# Shaping a minibinder for ribosomal protein uS8m

The target is uS8m, a protein of the small mitochondrial ribosomal subunit, from the fungus Pseudogymnoascus.

Target sequence: MSLVNLANVCSHLQNASRARLGLTSVPASNMILSLSLSLQQSGFLRSVTRGGGQPPPVDALSTYVPEPVTQENVASRRLWLGLKYWNNAPVLSQMAMVSKPTKRIYVDATVIAKLVRGRDAGTVRGLRKPGECIFVSTDRGILEARECVERKIGGMLLCRVL

The site on the target runs from a helix (H12, N15, R18, A19) through a loop (R20, L21, G22) into a strand (L23, T24, S25). Nearby lie R46, W80, Y85 and a proline-rich stretch around P55. The binder is a helical miniprotein of 76 residues.

Starting binder: DNRRYFREMPSLLRQIYEARRAGASQEEIDKLIDKLKSLRDYFKRNDPENAGIFEDAIAIAKNPAYLEEMIRIIDQ

Backbone model:
């Protein structure tokens, strides 16, 4: 179920960016929060902020959400994500799952290193464009592919973002 | 089709922004917001997965500070 929700987030963010929203919301969960923080760290999002059906005040926008999401209220809360634009184009332009609920792709750090250098690994194409990222679910949380290589950690490939 | 309507959303948001800057009445602003609500309702019926994007747009349109921020970001 978490990969289905993540696939919906990928589609939502890609569509919101192409529609030129500056701010959009997704359901809060531990996985979605973790991915959103990793996206922010990689420069795809301006902000990640808790909120409800209304966006938080402009002054309350935050670059970090320190509080862990608990099982208690995760379903009733949303994350408000600030999108970025440069030269009249979205910074986040494409976002797609690599693993699917029916086919999960697990790789070690050696394979991730090949992908980062632009080499294909099996059915997974390497990174080709400047700024393109792959995010990986690891036992240390969701990490960008280059951080996986640096820390020598593998995991499940989640999504590609460009 | 849905692509035409999807492109209409940023145009409406800019119209609301410009109308407020020109001193338009709240009634005039509300008419533009009602067009966003019509798009949301169309997507609720025809493409429910994307209706949330229009809910977010409506929430932004109702908050002048956020709309101003969004326009500034997009014009970067």
């Amino acid at each position: 179920m978490s990969l289905v929700n993540l696939a919906n987030v990928c589609s939502h963010l890609q569509n919101a960016s192409r529609a030129r929203l500056g701010l959009t919301s997704v359901p809060a969960s531990n996985m979605i929060l973790s991915l959103s923080l990793s996206l922010q760290q990689s420069g795809f999002l301006r902000s990640v902020t808790r909120g409800g059906g209304q966006p938080p005040p402009v002054d309350a926008l935050s670059t970090y959400v320190p509080e862990p999401v608990t099982q208690e209220n995760v379903a009733s809360r949303r994350l408000w994500l600030g999108l970025k634009y440069w030269n009249n184009a979205p910074v986040l332009s494409q976002m797609a799952m690599v693993s699917k609920p029916t086919k999960r792709i697990y790789v070690d750090a050696t394979v991730i290193a090949k992908l980062v250098r632009g080499r294909d690994a099996g059915t997974v194409r390497g990174l080709r464009k400047p700024g393109e990222c792959i995010f990986v679910s690891t036992d240390r949380g969701i990490l960008e592919a280059r951080e996986c290589v640096e820390r020598k950690i593998g995991g499940m490939l989640l999504c590609r973002v460009l | 089709d849905n692509r035409r309507y999807f492109r209409e959303m940023p145009s409406l948001l800019r119209q609301i922004y410009e109308a407020r800057r020109a001193g338009a009445s709240q009634e005039e602003i509300d008419k533009l917001i009602d067009k966003l609500k019509s798009l949301r309702d169309y997507f609720k019926r025809n493409d429910p997965e994307n209706a949330g994007i229009f809910e977010d747009a409506i929430a932004i349109a109702k908050n002048p500070a956020y709309l101003e921020e969004m326009i500034r970001i997009i014009d970067q």

Each candidate is compared with the parent, meaning the best design so far. All structures and binding effects here are computed, and none has been tested experimentally.

## The target's loop and strand

Do R3->D and M70->Q damage the interface, given that binder R3 has no stable contact and M70 rests on target L21 and G22? No, binding likely benefits greatly, and this becomes the parent. Q70 stays against L21 and hydrogen-bonds to the backbone of target R20 and G22, while D3 has no steady partner. Satisfying the loop's polar backbone may explain the gain, though the replacements are not tested separately.

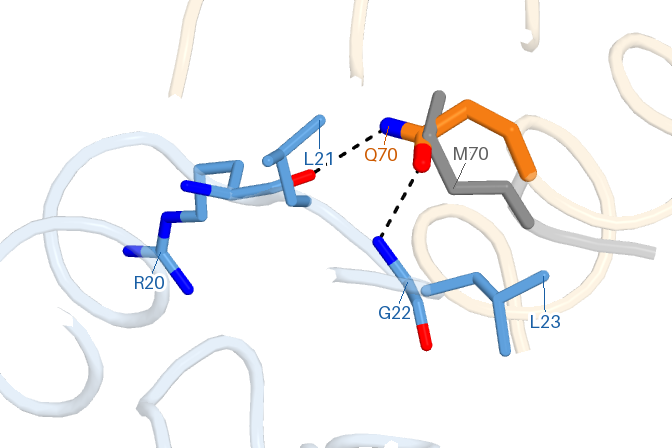
M70->Q beside target R20, L21 and G22, with the old side chain gray, the new one orange and target residues blue. Each close-up shows one of several predicted models, with close polar atoms joined by dashes; some don't hold up in repeat predictions, and the text doesn't count them.

Binder D56, in helix 3, hydrogen-bonds to target T24 and S25 and lies against W80. Is it true that D56->Q would impair recognition? True, predicted recognition falls sharply, and the parent stays. No reliable bound arrangement emerges, so it is only a guess that the longer, neutral glutamine fits poorly.

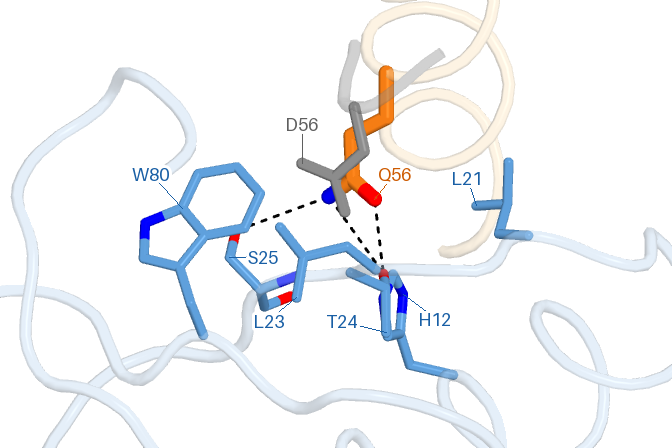
D56->Q near target T24, S25 and W80.

Binder L13 grazes target L21. Does pairing L13->Y with D56->S, at that same strand contact, make binding less or more avid? Far less avid, by prediction. Y13 settles against L21, and S56 still bonds to target T24 and the S25 backbone, but loses the S25 side chain and W80. Serine may be too short, although the tyrosine could share the blame.

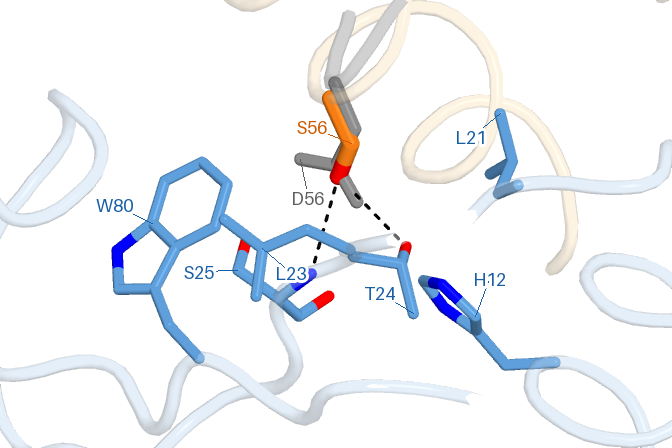
D56->S near target T24, S25 and W80.

Is P10->Q an improvement, replacing a proline in binder helix 1 that leans on target R20? Yes, a large predicted improvement, and it is carried forward. Q10 hydrogen-bonds to the backbone of target A19, which proline's side chain cannot do. Binder E49 and D56 also gain bonds to target S11 and H12, respectively, so a wider adjustment may contribute.

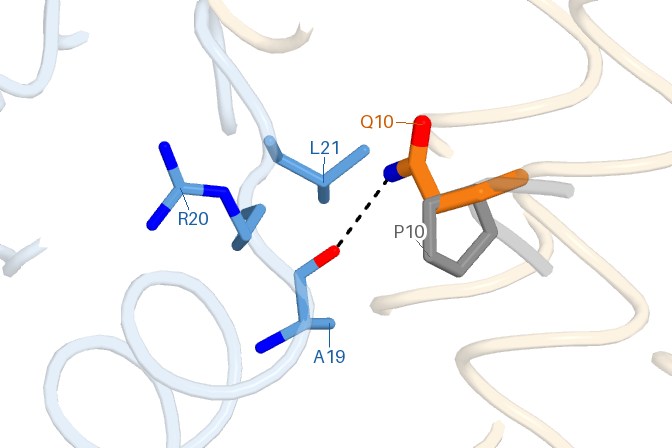
P10->Q beside target A19, R20 and L21.

## Salt bridges and their surroundings

Does E69->M harm the interface by removing binder helix 4's salt bridge to target R46? No, binding likely holds, and the parent is kept. M69 finds no lasting contact, suggesting that the bridge contributes little, as is common when water competes for charged groups.

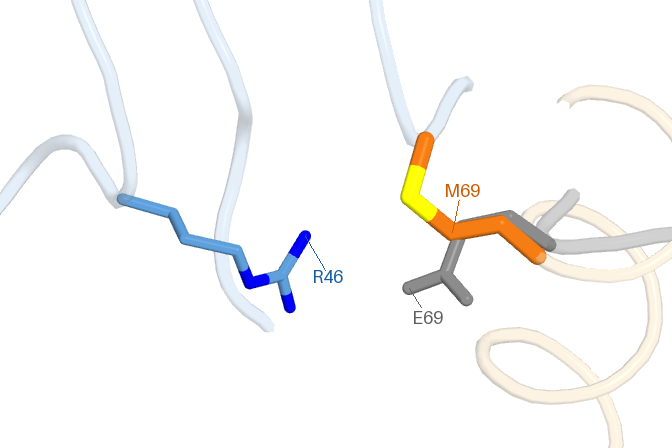
E69->M near target R46.

In the current parent, D3 forms a salt bridge with target R18, and M9 lies against target L21. Would D3->N with M9->H impair recognition? Yes, it is expected to suffer badly. N3 has no stable partner, and H9 touches target A19 instead of L21. The lost charge pair, the lost hydrophobic contact or both could be responsible.

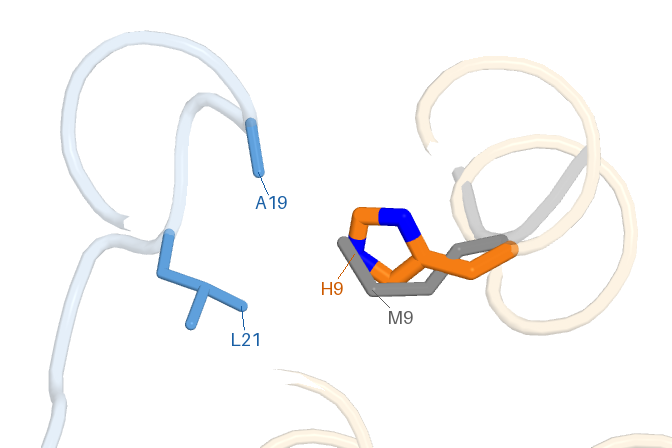
M9->H beside target A19 and L21.

Binder I53 covers target N15 and A16, binder D56 holds the strand, and binder I73 meets target G22 and Y85. Does a candidate with I53->W, D56->T and I73->P bind less or more avidly? Much less avidly, the prediction says, and it yields no trustworthy placement from which to read contacts. Tryptophan's bulk, the missing charge and proline's disruption of helix 4 are all plausible causes.

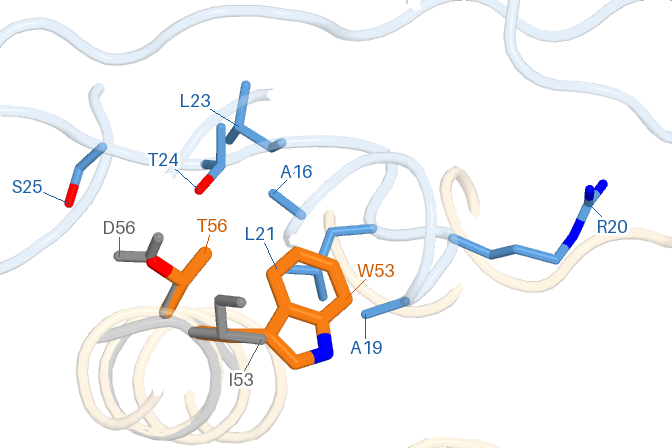
I53->W and D56->T laid onto the parent's pose, near target A16, L21, T24 and S25.

Do Q10->L, E69->D and Q70->R improve on the parent, whose Q10 and Q70 bond to the target backbone and whose E69 pairs with target R46? No, they bring a large computed regression. D69 keeps the bridge, but L10 trades the target A19 bond for packing on R20, and R70 keeps the backbone bond to R20 while losing that to G22. Binder D3 also parts from target R18. These lost polar contacts may together explain the drop.

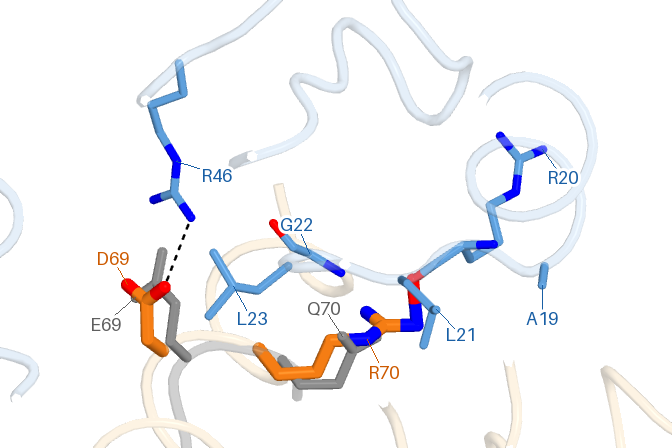
Q70->R and E69->D near target R20, G22 and R46.

## Around the target's helix

Binder F6 sits on target R18 and A19, while G52 and I74 only brush target H12 and R20, respectively. Do F6->Y, G52->Q and I74->L damage the interface? No, binding likely benefits, and this candidate becomes the parent. Y6 and L74 behave much like their predecessors, whereas Q52 lies against H12 and hydrogen-bonds to target S25. Filling the space beside glycine is an appealing explanation, but that replacement is not isolated.

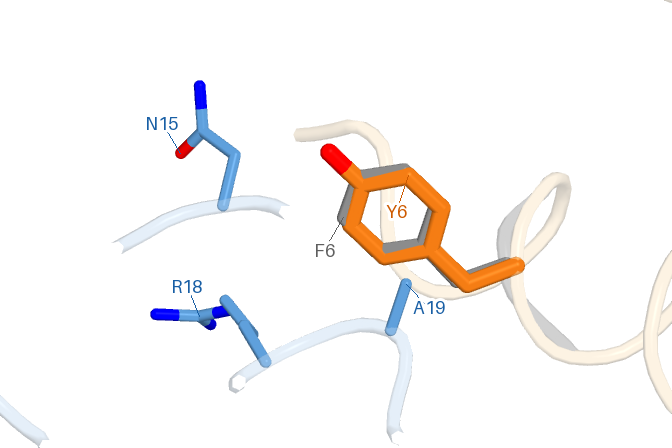
F6->Y beside target N15, R18 and A19.

Is it true that M9->L, at the binder methionine touching target L21, would impair recognition? Not true; modelled recognition stays steady, and the parent remains. L9 hardly reaches L21, so close packing here seems dispensable, at least with another hydrophobic side chain.

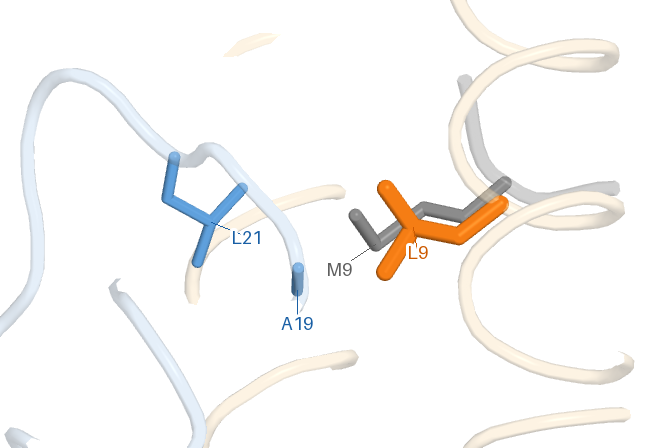
M9->L beside target A19 and L21.

Binder N50 hydrogen-bonds to target N15. Does the N50->Q candidate bind less or more avidly? About equally, by prediction, so N50 stays. The longer Q50 only skims N15, which suggests that the original bond adds little.

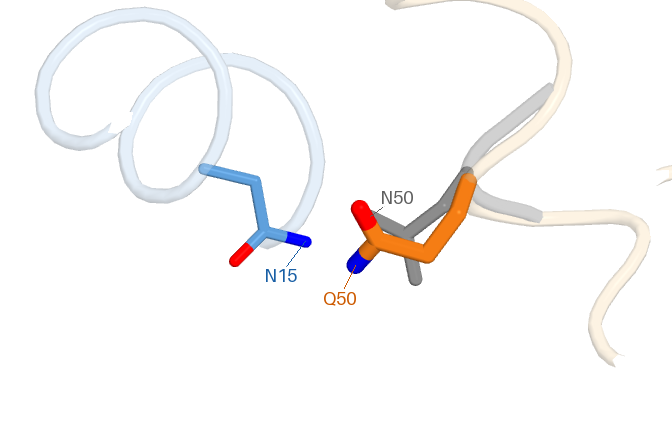
N50->Q near target N15.

Is E69->Q an improvement, now that binder E69 only grazes target R46? No, expected binding is neither better nor worse. Q69 makes no steady contact, and as with methionine earlier, the charge appears unnecessary.

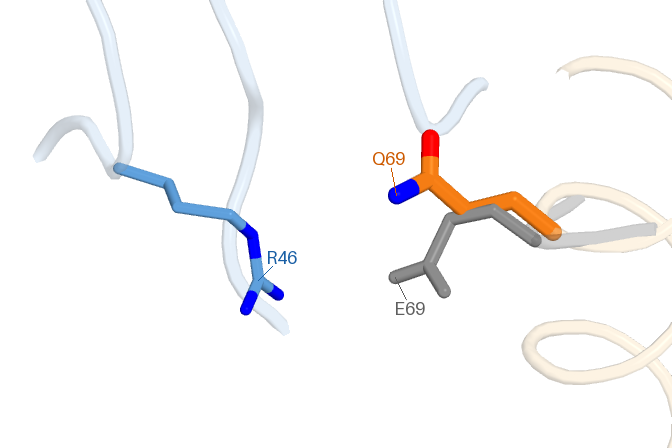
E69->Q near target R46.

Does Y6->L hurt the interface by removing the binder ring that rests on target R18 and A19? Yes, binding likely suffers. L6 keeps A19 but loses R18, and binder D3 and M9 lose their respective contacts with target R18 and L21. A flat aromatic ring probably supports the arginine better than branched leucine does.

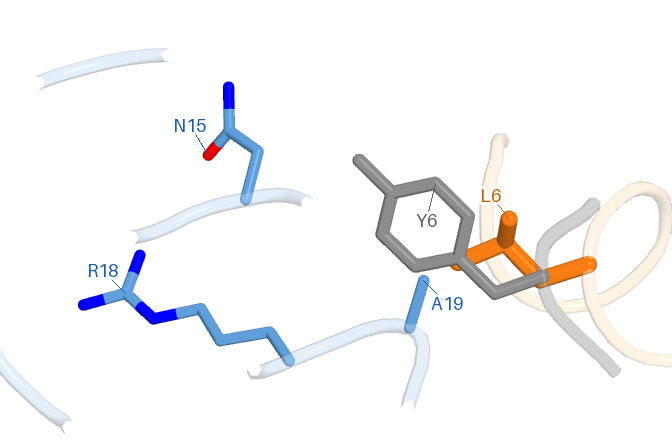
Y6->L beside target N15, R18 and A19.

## The strand and its flanks

Binder L13, E27 and S38 have no stable target contacts in this parent. Would L13->F, E27->A and S38->D impair recognition? No, it is predicted to stay level, and the parent is unchanged. F13 reaches target L21 without evident benefit, while A27 and D38 in helix 2 remain unengaged.

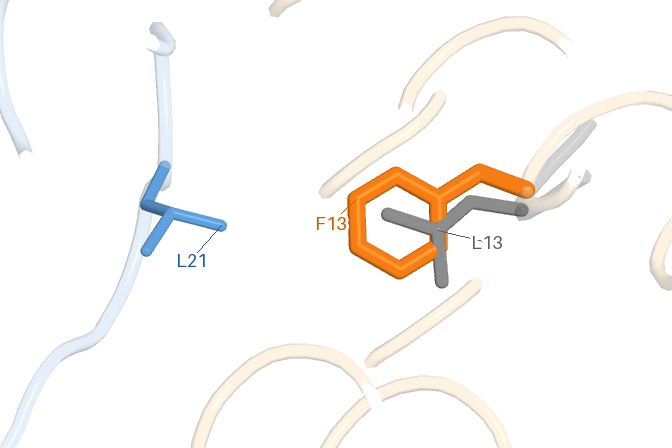
L13->F beside target L21.

Binder D56 grips the strand and L74 brushes target R20, while binder Y66 nestles against target L23, P55 and V58 and bonds to the P56 backbone. Is binding less or more avid with D56->N, Y66->S and L74->F? Far less avid, as modelled. N56 still bonds to target T24 and S25 but loses the S25 backbone, S66 scarcely reaches the proline-rich stretch, and F74 rests on R20. Losing either the aspartate's charge or the tyrosine's broad surface could explain this.

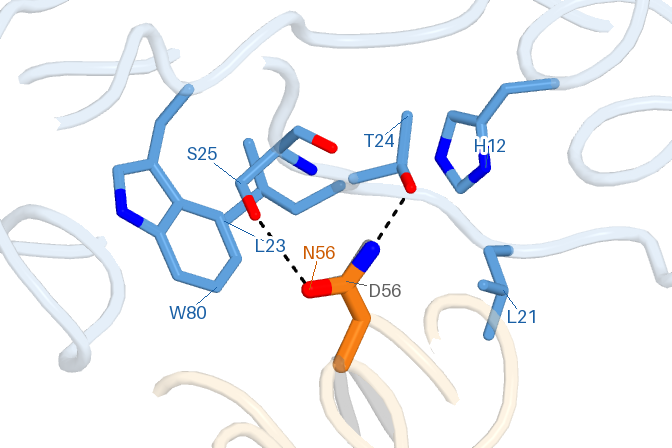
D56->N near target T24, S25 and W80.

Does N50->E improve binding at the binder position that bonds to target N15? No, predicted binding is about the same. E50 keeps that hydrogen bond, and its added charge brings no apparent advantage, so the position looks tolerant of polar side chains.

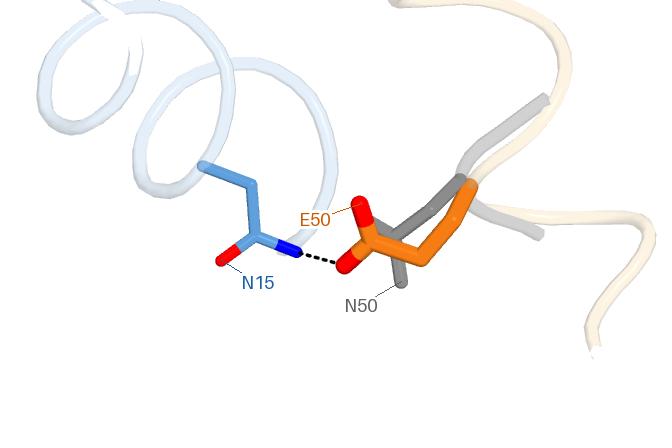
N50->E near target N15.

Do Y6->F and A65->E damage the interface, where binder Y6 lies on target R18 and A19 and binder A65 has no steady partner? No, binding likely holds, though neither replacement is adopted. F6 keeps the same packing, and E65 touches target V58. Set beside the leucine result, this suggests that position 6 needs the ring more than the hydroxyl.

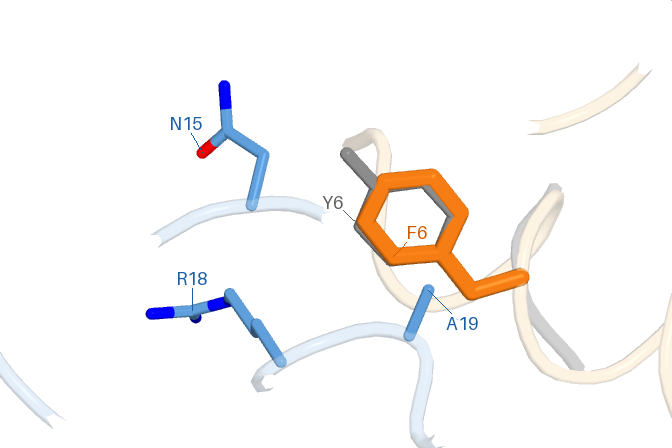
Y6->F beside target N15, R18 and A19.

Binder Q10 bonds to the target A19 backbone, A59 lightly touches target G53 to P55 and W80, and binder L74 grazes target R20. Is it true that Q10->M, A59->L and L74->M would impair recognition? True, computed recognition declines. M10 lies against target R20 and L21 without the backbone bond, L59 presses on target P55 and W80, and M74 has no stable contact. Extra packing may not repay the lost bond, echoing the candidate with leucine at position 10, though both carry other replacements.

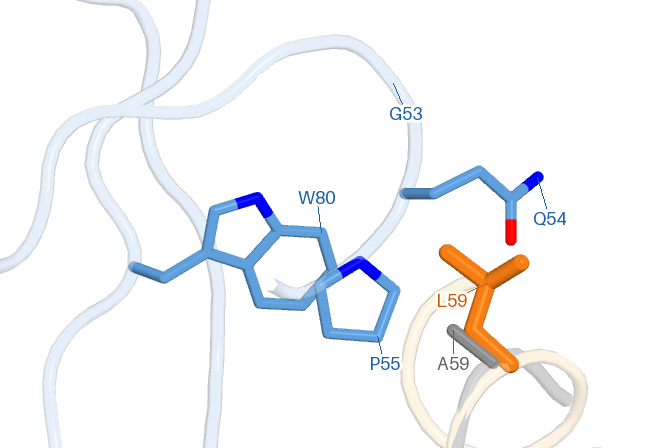
A59->L near target G53, Q54, P55 and W80.

## What this target wants from a binder

The best design carries R3->D, F6->Y, P10->Q, G52->Q, M70->Q and I74->L. It is predicted to bind far better than the start, and its interface is modelled with confidence.

Final binder: DNDRYYREMQSLLRQIYEARRAGASQEEIDKLIDKLKSLRDYFKRNDPENAQIFEDAIAIAKNPAYLEEQIRILDQ

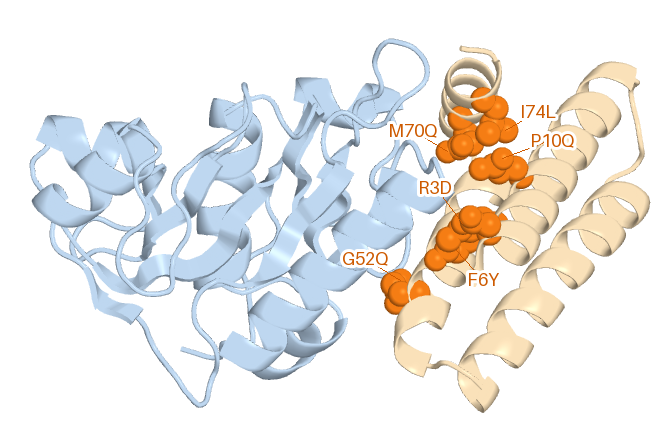
The final complex, with the target pale blue, the binder pale orange and side chains that differ from the start as orange spheres.

The predictions favor well-placed hydrogen bonds. On the binder, that means aspartate at 56 against target T24 and S25, glutamine at 10 for the backbone of target A19, and probably glutamine at 70 for the loop backbone. They also favor an aromatic ring at binder position 6 against target R18. Binder D3, Q52 and Y66 look useful, though none is tested alone, and the binder's I53, I60 and I73 supply hydrophobic packing.

Binder positions 50 and 69 tolerate the replacements tried, and position 9 accepts leucine. The predictions argue against swapping the ring at 6 for leucine and, less directly, against trading Q10's backbone bond for hydrophobic contact. Above all, they favor leaving D56 alone, since every candidate that replaces it is predicted to bind far worse.